User: A leucine on a helix of YceD, the large ribosomal RNA subunit accumulation protein from Gammaproteobacteria, lies amid a site rich in acidic residues. That site is the target of a 78-residue minibinder.

Target: MVKELPQRFNPDLLARDGTQFDLVLPQSRLTRLSGILAEDRHEVRITARFSRRKDHIVISGQLTTVYALQCQRCLDPMQLNVDENFELVFVEDDQTALELPKELDPVVLDDYGQIHVVDLFEDELMLHVPDIPKHSDASECQVGPTEYGELPSDVEEGKPNPFNALKDFQLH

Starting binder: SFRKILEELVDLSKGNPSNERYVKRLYYKYMKFLRDNGIDEDDEDDNEEARKAFRKKLRKARRLFSDDDFDSILKKFQ

Predicted structure:
């Protein structure tokens, strides 16, 4: 079922053969992704197919995994289910990439017509890690209103100048 | 301009193929966005929503660079 991918591959040959992938990889093998998750204990399932579309070689597929992250609202663990479809078009150079319609995401091949396979999938996965992870609903945070210590905030509301910290105060 | 920031990031990313690939994808998306919407990058009003959207993507790229390198580029274009 799971096969090892070569480090590099030639998309033209794979499209000619109609090659399909159905792979399961541990997140720990994806070092860039693993480095930004709270834990890398889950696996990534990758299904993909190479095909030719008129003048383009295309990979299309689906990436599924679970991100273990830390909620930035409550600081408790959270999980984010990821189920992404993707489609990429292999091109020979930057100029061709720029001329494609916006719907087509280009990948520029190296001088030998090849691309690094694991990096391709990892790039797509990293696009879906949120900058600021939060539970989708505040009610999913396990902690009710926990008194934070006071923030070192110098801003107090009630004034038209938000830069003037919040402290006041008789005059406005 | 935002185009120049992306070009600097492409230059900075040379020597790391994974970073270069990611930043070039941002560059392609930005340039296509300008083309497809007829946006003149020199017109500040036309560019505001594009800059907001791509600033978020640029912050994701921050994870690929050291803070010193990234901040140095941003200072050039403030």
């Amino acid at each position: 079922m799971v096969k090892e991918l070569p480090q590099r591959f030639n998309p033209d040959l794979l499209a000619r053969d109609g090659t399909q992938f159905d792979l399961v990889l541990p997140q720990s093998r994806l070092t860039r992704l693993s480095g930004i998750l709270a834990e890398d204990r889950h696996e990534v399932r990758i299904t993909a197919r190479f095909s030719r579309r008129k003048d383009h070689i295309v990979i299309s597929g689906q990436l599924t995994t679970v991100y273990a992250l830390q909620c930035q609202r409550c600081l408790d663990p959270m999980q984010l289910n990821v189920d992404e479809n993707f489609e990429l078009v292999f091109v020979e150079d930057d100029q061709t990439a720029l001329e494609l319609p916006k719907e087509l995401d280009p990948v520029v091949l190296d001088d030998y017509g090849q691309i690094h396979v694991v990096d391709l999938f990892e790039d797509e996965l990293m696009l879906h890690v949120p900058d600021i992870p939060k539970h989708s609903d505040a009610s999913e945070c396990q902690v009710g209103p926990t008194e934070y210590g006071e923030l070192p905030s110098d801003v107090e509301e009630g004034k038209p100048n938000p830069f003037n910290a919040l402290k006041d105060f008789q005059l406005h | 301009s935002f185009r120049k920031i992306l070009e600097e990031l492409v230059d900075l990313s040379k020597g790391n193929p994974s970073n270069e690939r990611y930043v070039k994808r941002l560059y392609y998306k930005y340039m296509k966005f300008l083309r497809d919407n007829g946006i003149d990058e020199d017109d500040e009003d036309d560019n505001e929503e594009a800059r907001k959207a791509f600033r978020k993507k640029l912050r994701k790229a921050r994870r690929l660079f050291s803070d010193d390198d990234f901040d140095s580029i941003l200072k050039k274009f403030q």

How does the binder sit?

Reply: Its second helix runs past that leucine, L98, and the target's acidic side chains, while its third meets the loop around target D131. All structures here are models, so every effect on binding is a prediction. Each design is compared with the parent sequence, the best so far.

User: Binder K32 and R35, in helix 2, hydrogen-bond to the target backbone around L98, and K32 also packs there. What is the expected outcome of K32L/R35P?

Reply: Probably unchanged binding, so the parent stays. L32 only grazes the target and P35 loses contact. The binder shifts, and new packing of its Y22 on target D123 and M126 may compensate.

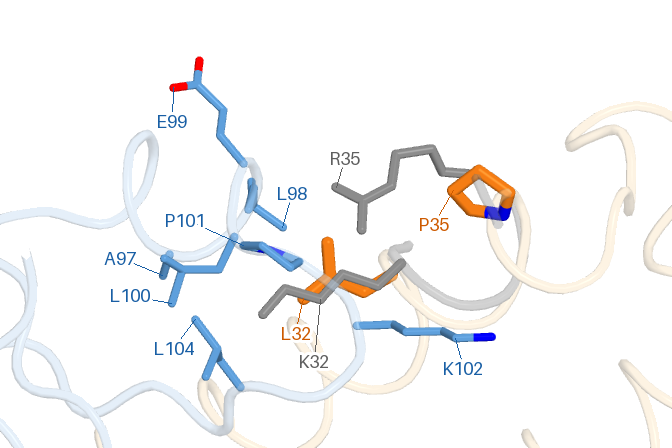
K32L/R35P near target A97, L98, L100 and L104, with old side chains gray, new ones orange and target residues blue. Each close-up shows one of several predicted models, with close polar atoms joined by dashes; the text counts only contacts that most of the models share.

User: Binder R63, in helix 3, hydrogen-bonds to the backbone of target P130 and D131. Is R63W predicted to bind more strongly or weakly?

Reply: More strongly, and it joins the parent sequence. The pose shifts and tryptophan packs on target I36, V129 and D131. Covering this partly hydrophobic patch seems worth more than the hydrogen bonds.

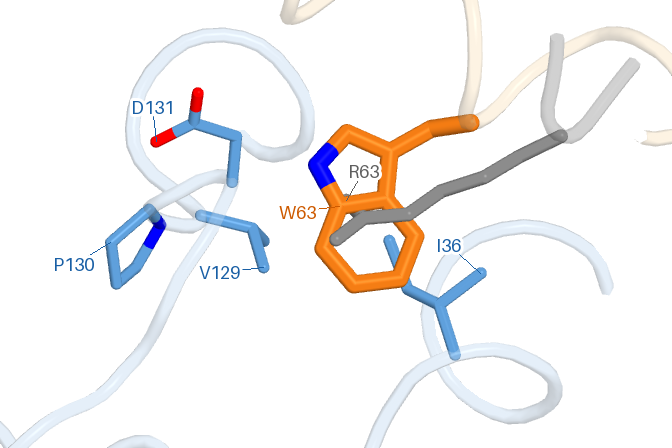
R63W beside target I36, V129, P130 and D131.

User: In helix 3, R55 packs on target H172 and R62 has no steady partner. Is R55Y/R62V expected to bind worse?

Reply: Yes, worse. Neither new side chain holds a contact, and the binder moves. Losing H172 could matter, but the changes cannot be separated.

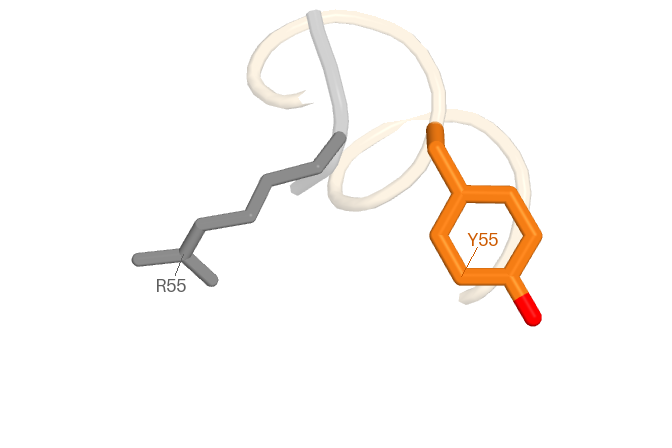
R55Y, with the old binder laid onto the new pose and no target residue close enough to draw.

User: Also in helix 3, E48 makes no lasting contact, while R59 forms a salt bridge with target D131. Tell me whether E48M/R59Y gains or loses predicted affinity.

Reply: Neither, so the parent stays. M48 stays free and Y59 just brushes D131. A new hydrogen bond from binder K60 to the backbone of target V129 may offset the lost bridge.

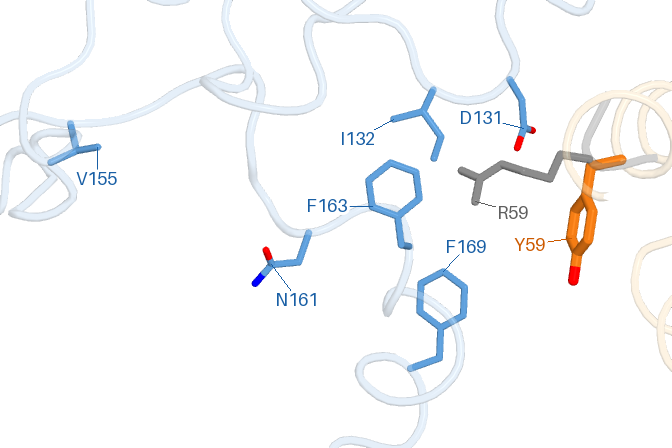
R59Y near target D131, I132 and F163.

User: K32 bonds to the backbone of target A97 and L104, and F70, in helix 4, has no steady contact. What is expected of K32L/F70V?

Reply: Probably diminished binding. L32 packs on target L98 and K102 but cannot make lysine's hydrogen bonds. Since K32L was tolerated earlier, the cost may also come from V70, which has no target partner but could loosen the binder's fold.

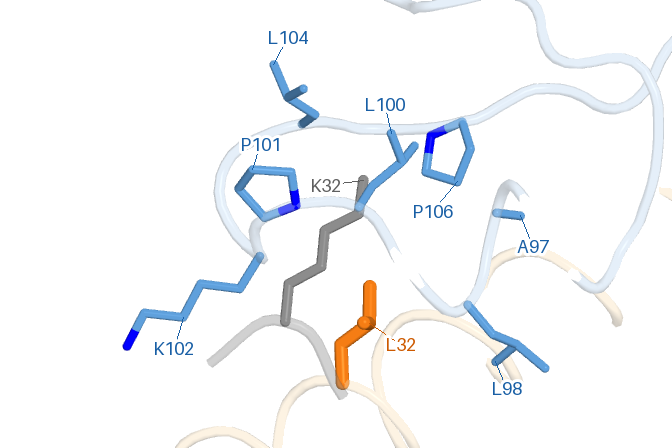
K32L beside target A97, L98, K102 and L104.

User: In helix 2, Y22 packs on target L127, and R25 forms salt bridges with target D105 and E124. Is Y22W/R25D a stronger or weaker binder in the models?

Reply: Far weaker, with no reliable placement on the target. Aspartate would face acidic neighbours, so repulsion is plausible, though the bulkier tryptophan may contribute.

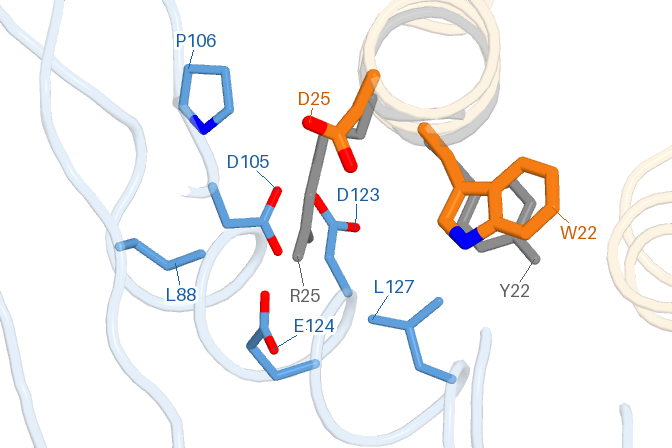
Y22W/R25D laid onto the earlier pose, near target D105, E124 and L127.

User: Along that helix, R21 pairs with target D119 and D123, close to the target's own R32, and K29 pairs with target D105. Is R21D/K29R predicted to bind worse?

Reply: Yes, and its position becomes uncertain. K29R keeps its charge, so I suspect the aspartate, which turns attraction to D119 and D123 into repulsion.

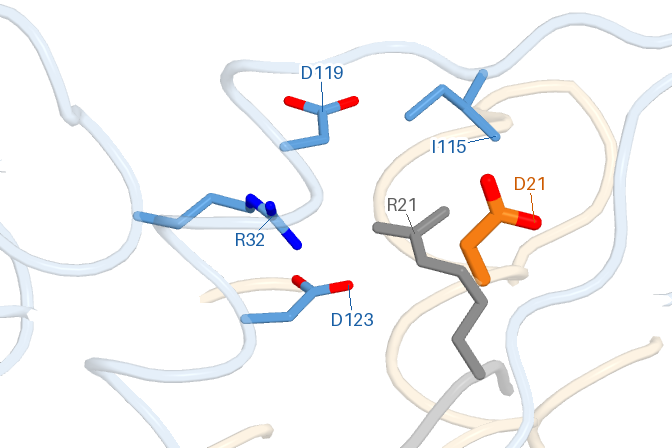
R21D near target R32, D119 and D123.

User: Y22 rests on target L127, and D71, in helix 4, has no regular partner. Does Y22H/D71N gain or lose predicted affinity?

Reply: It loses affinity. In a shifted pose, H22 only skims target D123 and L127, and N71 skims target P160. The smaller, more polar ring probably covers the leucine less well.

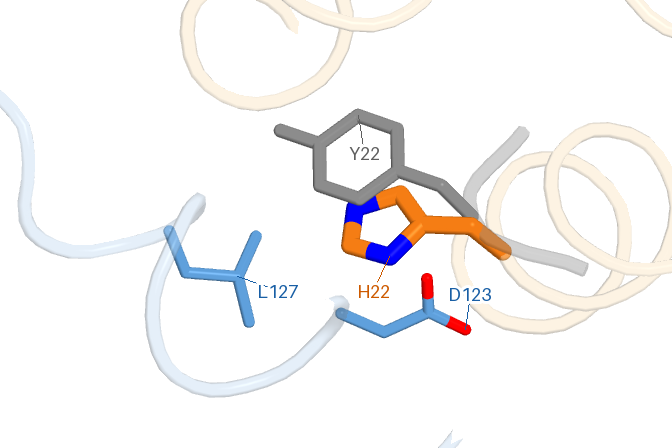
Y22H beside target D123 and L127.

User: I5, in helix 1, makes no steady contact, while K32 grips the target backbone. What should we expect from I5F/K32P?

Reply: Probably diminished binding. F5 finds no partner and P32 packs only on target K102. Proline gives up the hydrogen bonds and may bend helix 2, apparently outweighing a new salt bridge from binder D36 to K102.

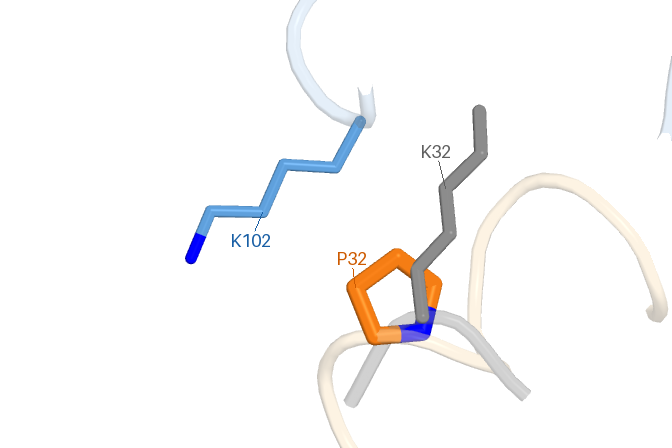
K32P by target K102, with the old binder laid onto the new pose.

User: Y28, in helix 2, hydrogen-bonds to target D94 and packs on D94, A97, L98, P106 and V108. R62 is unpartnered. Is Y28F/R62I predicted stronger or weaker?

Reply: Far stronger, and both changes are carried forward. F28 loses the hydrogen bond and P106 but keeps the remaining packing, while I62 reaches target F163. As the pose shifts, binder F54 meets target L171, although K32 lets go of A97 and L98. Better hydrophobic fit is the likely reason, but neither change can take sole credit.

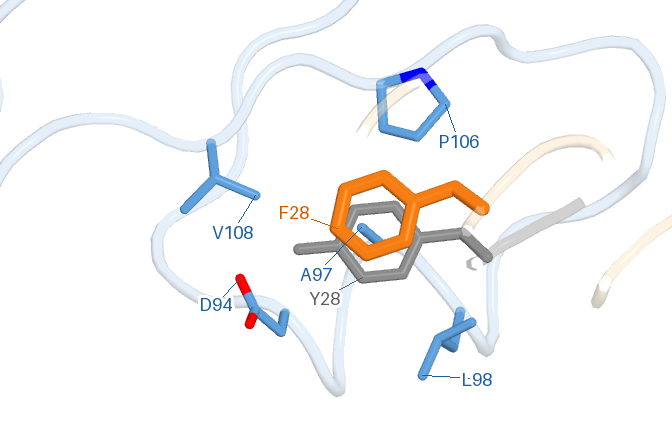
Y28F among target D94, A97, L98, P106 and V108.

User: In this parent, R55 no longer has a steady target contact. Is R55Q expected to bind worse?

Reply: Yes, far worse. Q55 has no partner either, yet the pose moves. The contacts don't explain this, though the lost positive charge may matter against an acidic target.

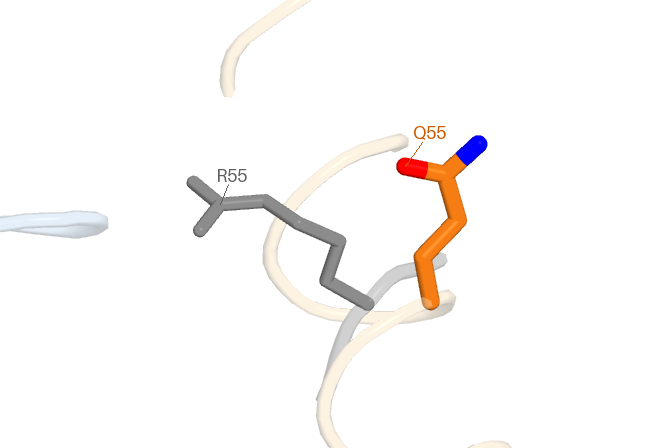
R55Q, with the old binder laid onto the new pose and no target residue within drawing range.

User: Y22 now packs on target D123, M126 and L127, and R35 bonds to the backbone of target L98 and L100. Tell me whether Y22G/R35M gains or loses modelled affinity.

Reply: It loses a great deal, and no dependable pose emerges. Glycine removes the ring and weakens helices, while methionine cannot replace arginine's hydrogen bonds. Losing R35 was tolerated once, which points tentatively to Y22G.

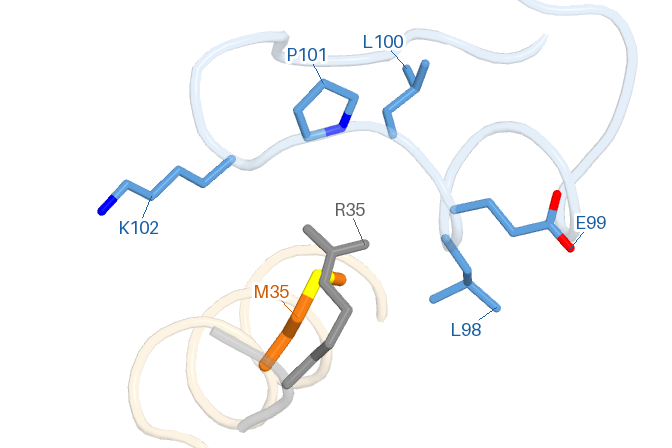
R35M laid onto the earlier pose, near target L98, E99 and L100.

User: R21 pairs with target D119 and D123, and R25 pairs with D105 and E124 while packing on V107. What is the expected outcome of R21K/R25D?

Reply: Probably much diminished binding, again without a trustworthy pose. Lysine preserves the charge, so the likelier cause is R25D, a reversal shared with an earlier design that fared as badly.

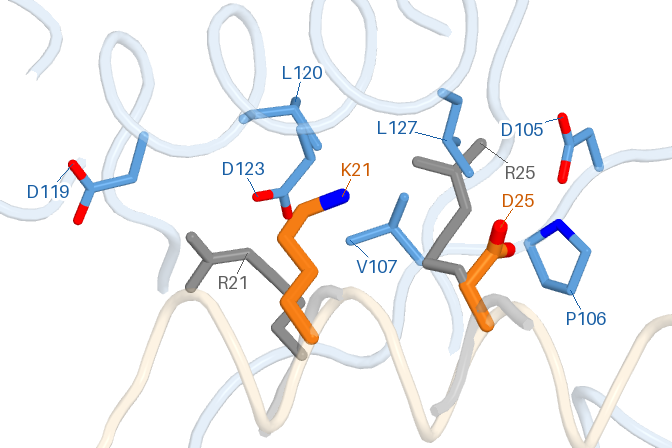
R21K/R25D laid onto the earlier pose, near target D105, V107, D119 and D123.

User: L26, in helix 2, grazes target L127, and I62 packs on target F163. Is L26M/I62V computed to be stronger or weaker?

Reply: Far weaker. M26 has no steady contact, while V62 still reaches F163. Elsewhere, binder R25, Y27 and F54 lose their packing on target V107, L98 and L171, respectively. These modest changes may disturb how the helices sit together.

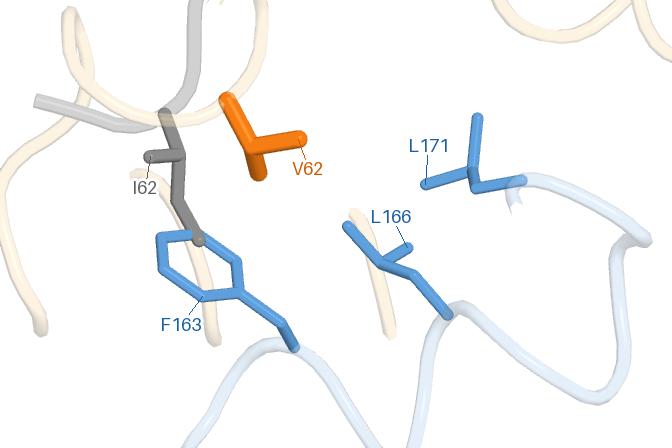
I62V near target F163, L166 and L171, with the old binder laid onto the new pose.

User: K32 now bonds to the backbone of target P101 and L104, and S72, in helix 4, has no partner. Is K32R/S72A predicted to bind worse?

Reply: No, better, and both join the parent sequence. Binder R32 adds backbone bonds to target A97 and L100 and packs on L98 and P106. Its broad guanidinium group probably suits this loop's carbonyls. A72 has no steady contact but may stabilize its helix.

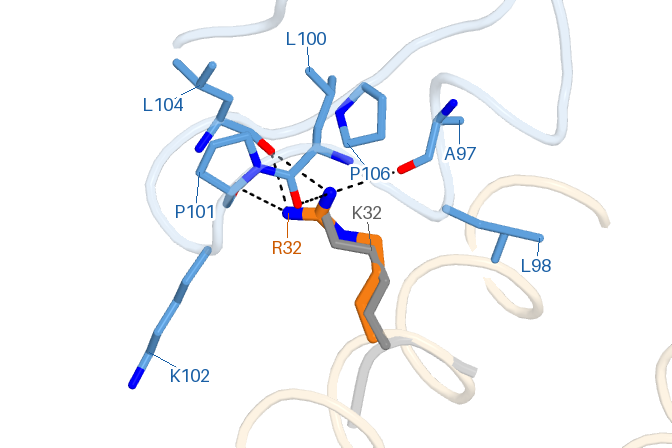
K32R among target A97, L98, L100, P101, L104 and P106.

User: Binder R32 holds that backbone network, and E44, in a loop, has no lasting contact. Does R32K/E44K gain or lose predicted affinity?

Reply: It loses affinity. K32 keeps only the bonds to target P101 and L104, and K44 finds no partner. With A72 still present, this supports arginine as the source of the preceding gain, though E44K clouds the comparison.

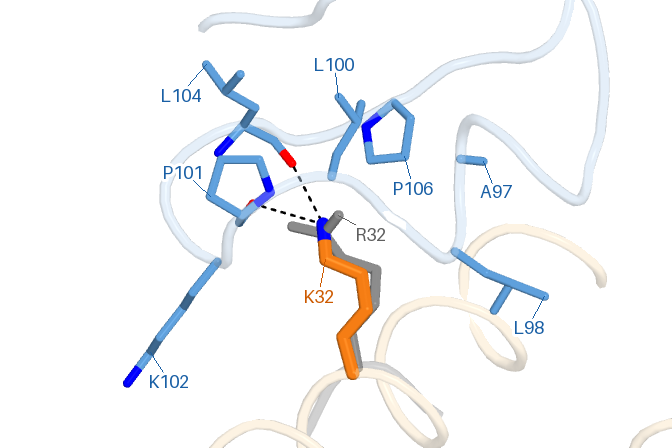
R32K beside target A97, L100, P101 and L104.

User: Which design is best overall?

Reply: The one carrying Y28F/K32R/R62I/R63W/S72A, which has a confidently modelled interface and is predicted to bind far better than the start.

Final binder: SFRKILEELVDLSKGNPSNERYVKRLYFKYMRFLRDNGIDEDDEDDNEEARKAFRKKLRKAIWLFSDDDFDAILKKFQ

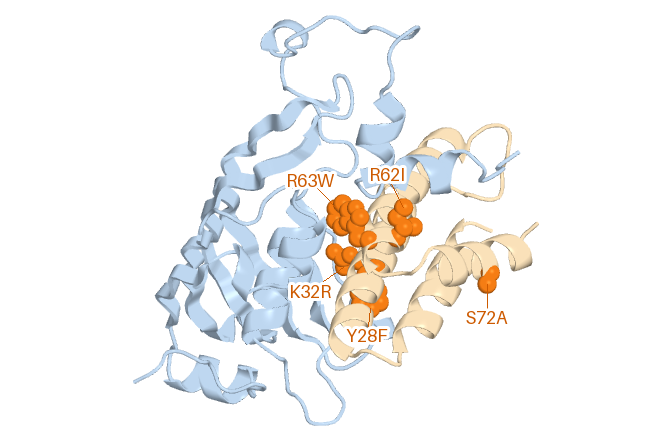
The final complex, with the target pale blue, the binder pale orange and changed side chains as orange spheres.

User: What does this target want from a binder?

Reply: The predictions favor positive side chains at binder positions 21 and 25, facing target D119, D123, D105 and E124, and arginine at 32 for the backbone from target A97 to L104. They favor aromatic packing too: Y22 on target L127, F28 by target L98 and V108, and W63 on target I36 and V129. F28 is supported only together with I62. Binder L26 and R55 look worth keeping despite little direct contact, while R35 and R59 appear more replaceable.

The predictions disfavor aspartate at 21 or 25, histidine or glycine at 22, and proline at 32, though each of these came paired with another change.